Researcher: The target is GDP-mannose pyrophosphatase from Pseudomonadota: MSHVKRGPFTITSSEEIYTNPWIRVNEFQVLKPNGLPGIYGVVSFQNRAIAVLPLADNGDVWLIGQHRFPFDEYHWEVPMGGGPMDESPEESALRELREETGLLASALIPLGRFCVSNCITDEQAFVFLATGLTEGETEFDDTEVLEIRRLPFQEAFDMTMDGRITDLVSVATIQRVRLMGLA

The starting design is a 65-residue minibinder: YKHYRFPGMDIYENKKGTKIIVVKQIPGSDRFNVYVYDKATGDLLIFFPDKSAKDANKLVDLYVQ

Computed backbone of the complex, before any changes:
């Protein structure tokens, strides 16, 4: 196998060691920057992460509560889900918003692209603020068991500051909305 | 402002030359998606889905200022 440079590392070989419908795990054999052999494991996702914070004209937002299997904990989060690579992030945001909250939005404001955990995964999160909200045709029957909470933006913001929200994409979304003066 | 017409798509540049507005017809419908980009960076600034022709025109009028 030809050696391939990746920053200060040199890839000498790679192997997909695990895959399922959501993730792939690749193990790279590398020469470290000091020239010694090493390994680097990378988790890749089949979909993008898409987060969408709905903001009502009166300043209310919606959060999703659910049990998170990896942590065995109940978490409050901005509505979010997987965005297929063949769908634009903005199309994914509208679909995820409708699926998780039943809301339609007349406008989306992109808030940015985030790298979720850049030392272990190449997953990207695309984040949006949704405005001009109306009730849409729901698909709650097809979703997981979720709790939906409507609350003032300031309360959601306080939850990011005091640890009641620990999902980093949710924290970044809510705090960026405040810092951009959007709420 | 500037206006360029293509099949199923109209592109506008605002008076200041800082934004690009794209009005794209949704295939098989009389509805439109409206995109507003920063001209210098190409970044999407805001997206307005599923608009009537009338509402898309109102958005163009707003953003071409």
């Amino acid at each position: 196998m030809s050696h391939v440079k990746r920053g200060p590392f040199t890839i000498t070989s790679s192997e997909e060691i695990y895959t399922n419908p959501w993730i792939r795990v690749n193990e790279f054999q590398v020469l470290k920057p000091n020239g010694l052999p090493g390994i680097y494991g990378v988790v890749s996702f089949q979909n993008r992460a898409i987060a969408v914070l709905p903001l009502a004209d009166n300043g209310d937002v919606w959060l999703i509560g659910q049990h998170r299997f990896p942590f065995d904990e109940y978490h409050w989060e901005v509505p979010m889900g997987g965005g297929p690579m063949d769908e634009s992030p903005e199309e994914s945001a509208l679909r995820e918003l409708r699926e998780e909250t039943g809301l339609l939005a007349s406008a989306l404001i992109p808030l940015g692209r985030f790298c979720v955990s850049n030392c272990i995964t190449d997953e990207q999160a695309f984040v949006f603020l949704a405005t001009g909200l109306t009730e849409g045709e729901t698909e709650f029957d097809d979703t997981e068991v979720l709790e939906i909470r409507r609350l003032p933006f300031q309360e959601a913001f306080d939850m990011t500051m005091d640890g009641r929200i620990t999902d980093l994409v949710s924290v970044a979304t809510i705090q960026r909305v405040r810092l951009m003066g959007l709420a | 402002y500037k206006h360029y017409r293509f099949p199923g798509m109209d592109i506008y540049e605002n008076k200041k030359g800082t934004k690009i507005i794209v009005v794209k017809q949704i295939p098989g419908s009389d509805r439109f998606n409206v995109y507003v980009y920063d001209k210098a960076t190409g970044d999407l600034l805001i997206f307005f889905p599923d608009k009537s022709a009338k509402d898309a025109n109102k958005l163009v009028d707003l953003y071409v200022q």

Where do they meet?

Modeller: The binder's fifth strand lies along the target strand running from Ala105 to Pro110, beside the target's helical residues Glu90 and Leu94. Binder Phe47 joins the two strands through a backbone hydrogen bond with target Leu108. All structures and outcomes here are computational predictions, not measurements.

Researcher: What do the binder mutations Leu44→Val and Ile46→Asn do together?

Modeller: Predicted binding is greatly reduced. In the parent sequence, the best design so far, loop residue Leu44 rests against target Pro110, and Ile46, on the fifth strand, against target Ala107 and Ile109. The candidate has no reliable placement. Shortening one side chain and making the other polar probably costs hydrophobic contact, though their effects cannot be separated.

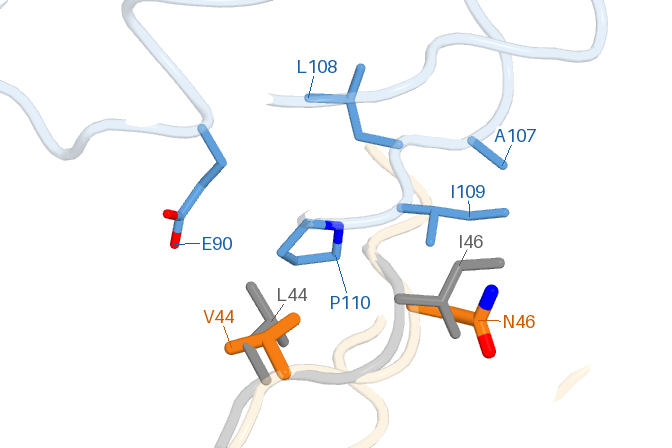
Leu44→Val and Ile46→Asn are overlaid on the parent's pose, with old side chains gray, new ones orange, and target Glu90 and Ala107 to Pro110 blue. Dashes in these pictures mark polar contacts in a single prediction; a bond that most other predictions lack is treated as absent in the text.

Researcher: What about Lys51→Glu, further along the fifth strand?

Modeller: It ranks far worse. Lys51 donates a hydrogen bond to the backbone of target Ser106. Glutamate cannot do that and may repel the carbonyl oxygen, which could explain why no convincing complex emerges.

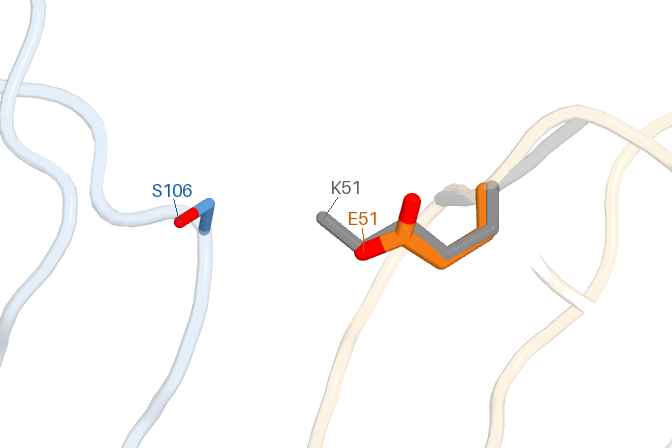
Lys51→Glu is overlaid on the parent's pose beside target Ser106.

Researcher: And an uncharged residue there, Lys51→Ile?

Modeller: This is predicted to bind worse, and its docking is uncertain. Isoleucine suits strands, but its side chain has no donor for target Ser106 either. The smaller penalty may reflect the absence of negative charge.

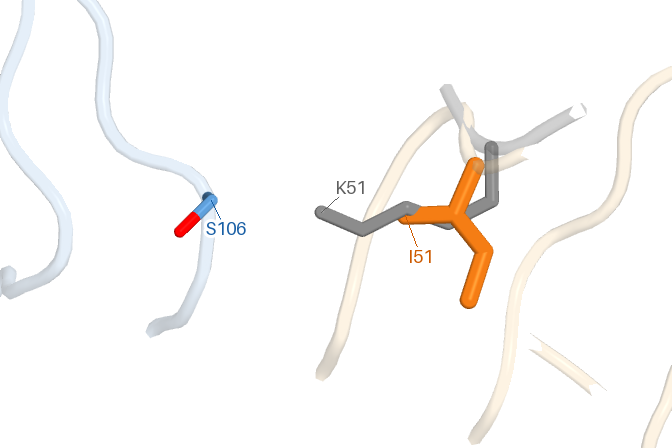
Lys51→Ile is shown with target Ser106.

Researcher: How does Pro7→Asp with Phe48→Tyr fare?

Modeller: Predicted binding is improved, and both mutations enter the parent sequence. Binder position 7, in a loop, has no consistent target contact before or after. On the fifth strand, Tyr48 lies against target Ala107 as phenylalanine does, keeping the ring and adding a hydroxyl. The contacts do not explain the gain, and neither mutation can be credited alone.

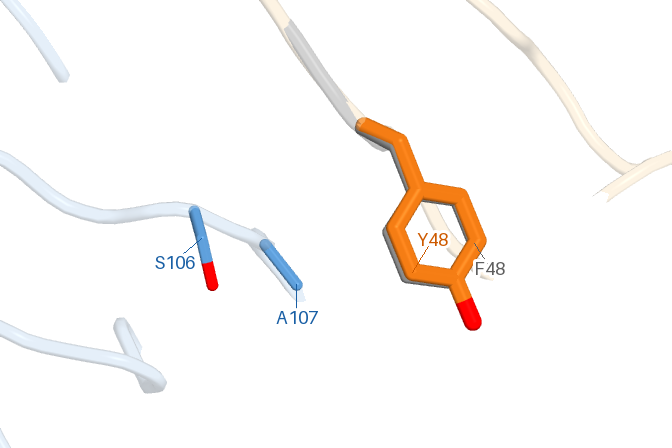
Phe48→Tyr appears beside target Ser106 and Ala107.

Researcher: What happens with Ile46→Phe?

Modeller: The candidate ranks far worse. Isoleucine's fit against target Ala107 and Ile109 gives way to an unreliable arrangement. Both side chains are hydrophobic, so shape probably matters: a broad, rigid ring may not fit here.

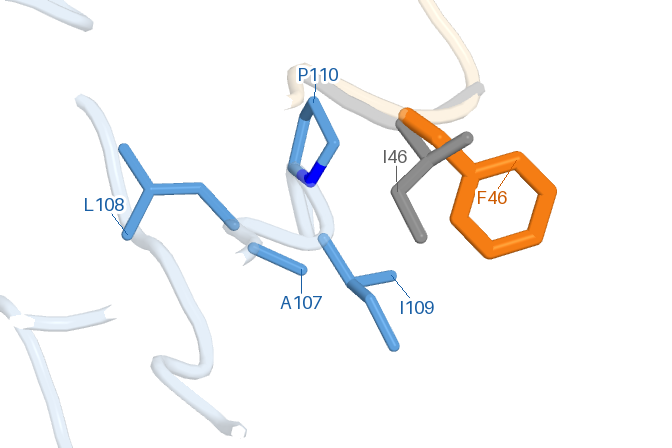
Ile46→Phe is drawn with target Ala107 to Pro110.

Researcher: And Pro49→Arg, on the same strand?

Modeller: That is predicted to weaken binding sharply. Pro49 nestles against target Leu94 and Ser106, whereas the arginine candidate finds no dependable position. A long, charged chain seems a poor substitute for a compact ring that also restrains the backbone.

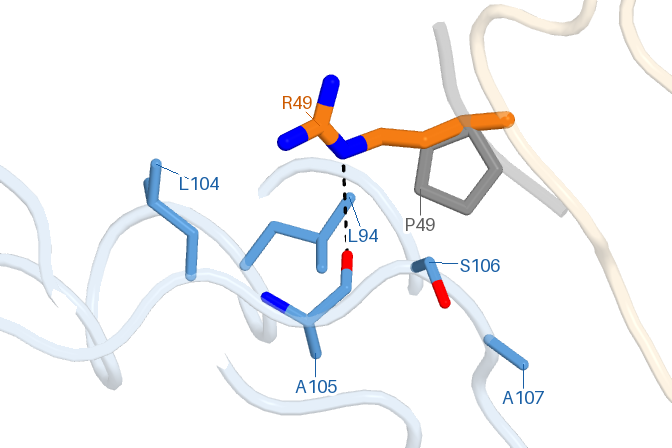
Pro49→Arg is shown with target Leu94 and Leu104 to Ala107.

Researcher: What does Phe47→Trp do?

Modeller: Predicted binding is greatly reduced. In the parent sequence, Phe47 touches target Glu90 and Leu108 and makes the backbone hydrogen bond to Leu108. With tryptophan, the complex is poorly defined. Its larger ring may crowd the space between the target's helix and strand.

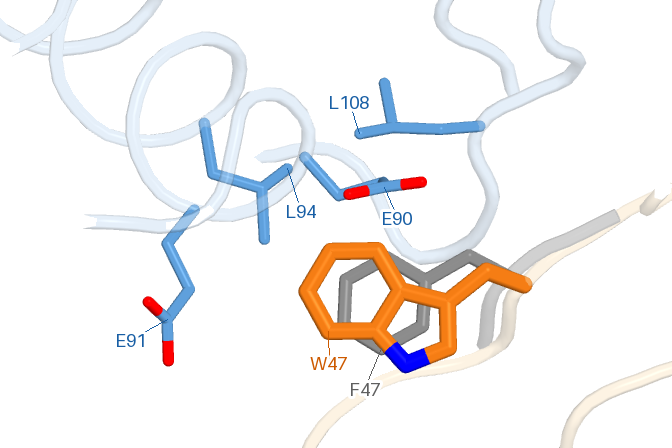
Phe47→Trp appears among target Glu90, Glu91, Leu94 and Leu108.

Researcher: How about Ile46→Leu?

Modeller: It ranks worse. Leucine keeps the contact with target Ile109 but loses Ala107. The two side chains are the same size, so isoleucine's branching next to the backbone, which also favors strands, probably suits this surface better.

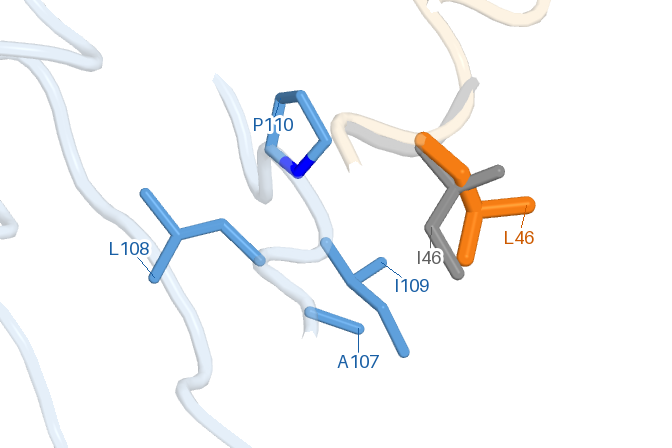
Ile46→Leu is shown beside target Ala107 to Pro110.

Researcher: And Tyr48→Thr?

Modeller: This candidate is predicted to bind far worse. Tyr48 covers target Ala107, while threonine leaves the binder without a trustworthy placement. Phenylalanine also makes that contact, suggesting that the aromatic surface matters and a hydroxyl on a short side chain cannot replace it.

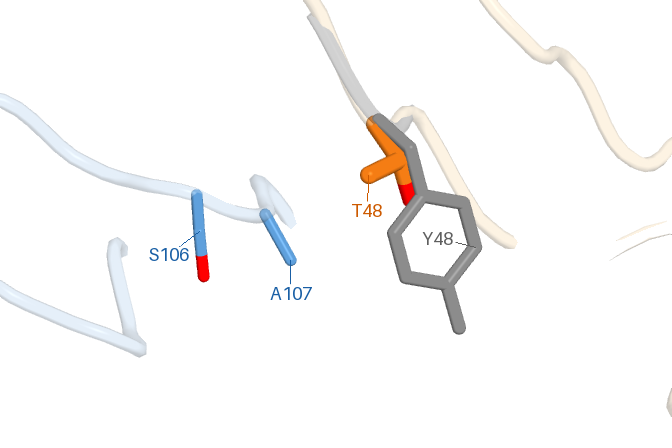
Tyr48→Thr is overlaid on the parent's pose near target Ser106 and Ala107.

Researcher: What about Asn33→His, on the binder's fourth strand?

Modeller: It ranks better, so His33 joins the parent sequence. Neither residue contacts the target consistently, but binder Tyr35, on the same strand, now leans against target Glu90. The benefit may be indirect, with histidine helping to position its neighbor.

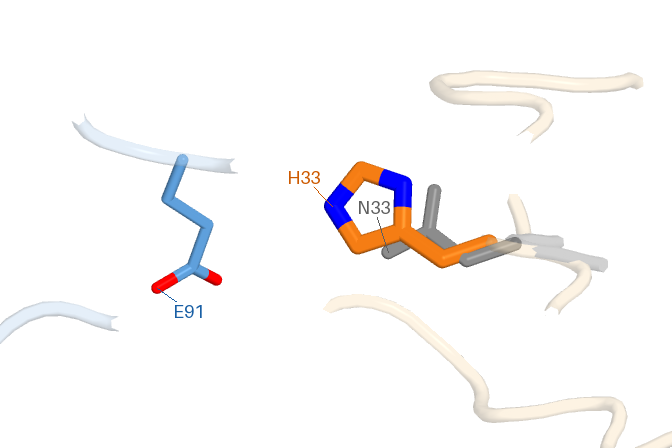
Asn33→His is drawn with target Glu91.

Researcher: What follows from pairing Ile46→Glu with Lys51→Val?

Modeller: Predicted binding is much reduced, with no clear docking arrangement. Glutamate puts a charge where Ile46 meets the target's nonpolar Ala107 and Ile109, and valine cannot reproduce lysine's hydrogen bond to target Ser106. Either or both could be responsible.

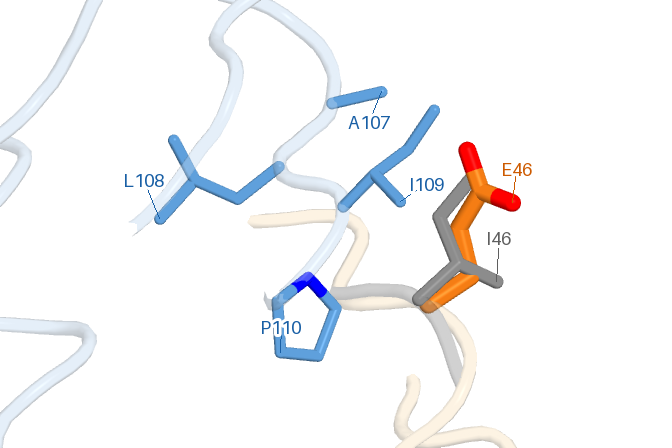
Ile46→Glu appears beside target Ala107 to Pro110.

Researcher: And Phe47→Met with Lys51→Ala?

Modeller: The pair ranks worse. Flexible, nonpolar methionine preserves Phe47's contacts with target Glu90, Leu94 and Leu108, including the backbone hydrogen bond. Alanine loses the bond to target Ser106, and binder Tyr35 no longer touches target Glu90. Those losses could explain the result, but methionine's own effect remains unknown.

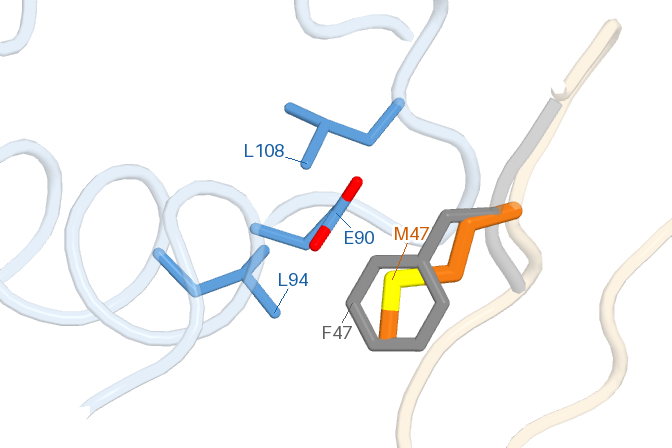
Phe47→Met is shown among target Glu90, Leu94 and Leu108.

Researcher: What does Ala53→Ser do in the binder's helix?

Modeller: Predicted binding is essentially unchanged, and the parent sequence keeps alanine. Neither residue steadily engages the target, so the added hydroxyl presumably has no partner there.

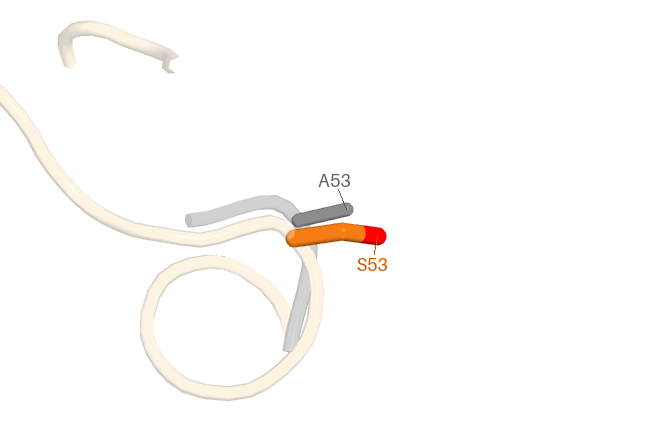
Ala53→Ser is shown with no target residue close enough to draw.

Researcher: How does Ile46→Leu fare now that His33 is present?

Modeller: It is again predicted to weaken binding. Isoleucine sits against target Ala107 and Ile109, whereas leucine only grazes target Leu108, Ile109 and Pro110. Seeing this in both backgrounds supports a preference for isoleucine's shape.

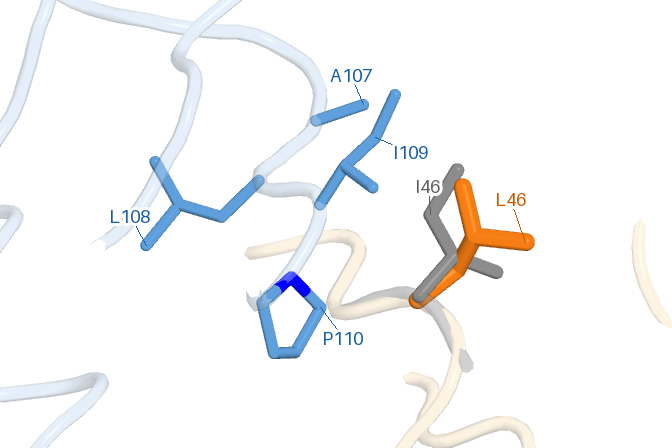
Ile46→Leu is drawn alongside target Ala107 to Pro110.

Researcher: And Tyr35→Arg, on the fourth strand?

Modeller: That is predicted to strengthen binding, and it is kept. Arginine retains tyrosine's contact with target Glu90, adds salt bridges to target Glu90 and Glu91, and hydrogen bonds to Ser88 in a target loop. Its long, positively charged side chain plausibly complements this acidic patch. Meanwhile, binder Phe47 gains contact with target Glu91 and loses Leu94.

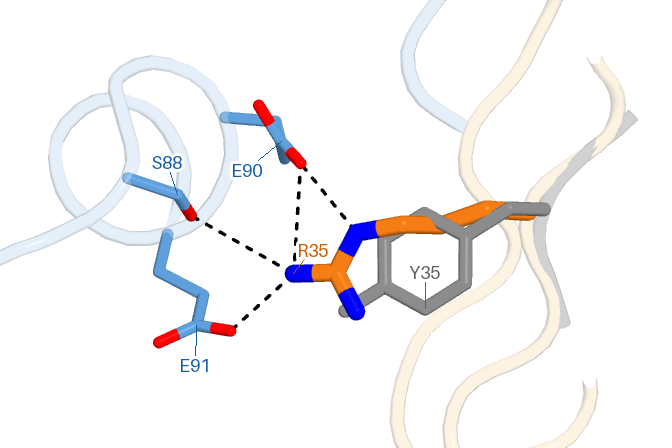
Tyr35→Arg appears with target Ser88, Glu90 and Glu91.

Researcher: Which design ranks best overall?

Modeller: The one carrying Pro7→Asp, Asn33→His, Tyr35→Arg and Phe48→Tyr. It ranks far better than the start, and its interface is predicted with confidence. Its sequence is: YKHYRFDGMDIYENKKGTKIIVVKQIPGSDRFHVRVYDKATGDLLIFYPDKSAKDANKLVDLYVQ

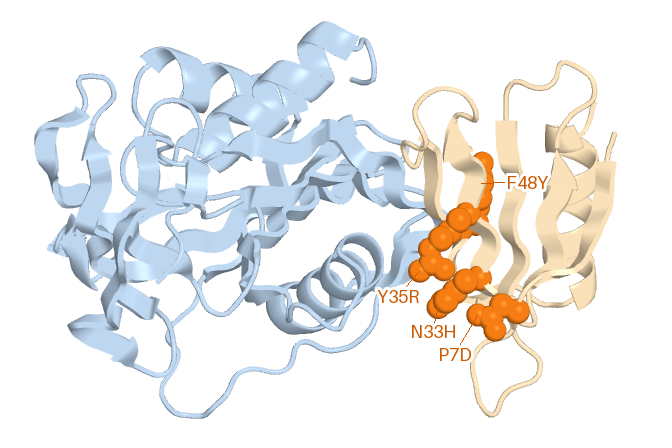
The final complex shows the target in pale blue and the binder in pale orange, with side chains that differ from the start as orange spheres.

Researcher: So what does this target want from a binder?

Modeller: The predictions favor a strand paired with the target's backbone at Leu108 and lined with closely fitting side chains. On the binder, that means branched, nonpolar Ile46 against target Ala107 and Ile109, Phe47 between the target's strand and helix, an aromatic ring at 48 over target Ala107, and compact Pro49 against target Leu94 and Ser106. At either end, binder Leu44 meets target Pro110 and Glu90, and binder Lys51 donates a hydrogen bond to target Ser106.

On the fourth strand, they favor positively charged Arg35 facing target Glu90 and Glu91, with His33 perhaps helping indirectly. They disfavor reshaping position 46, enlarging 47, removing the ring at 48, putting a long, charged residue at 49, or losing the donor at 51. Polar residues at 46 also look unfavorable, although that evidence comes only from paired mutations.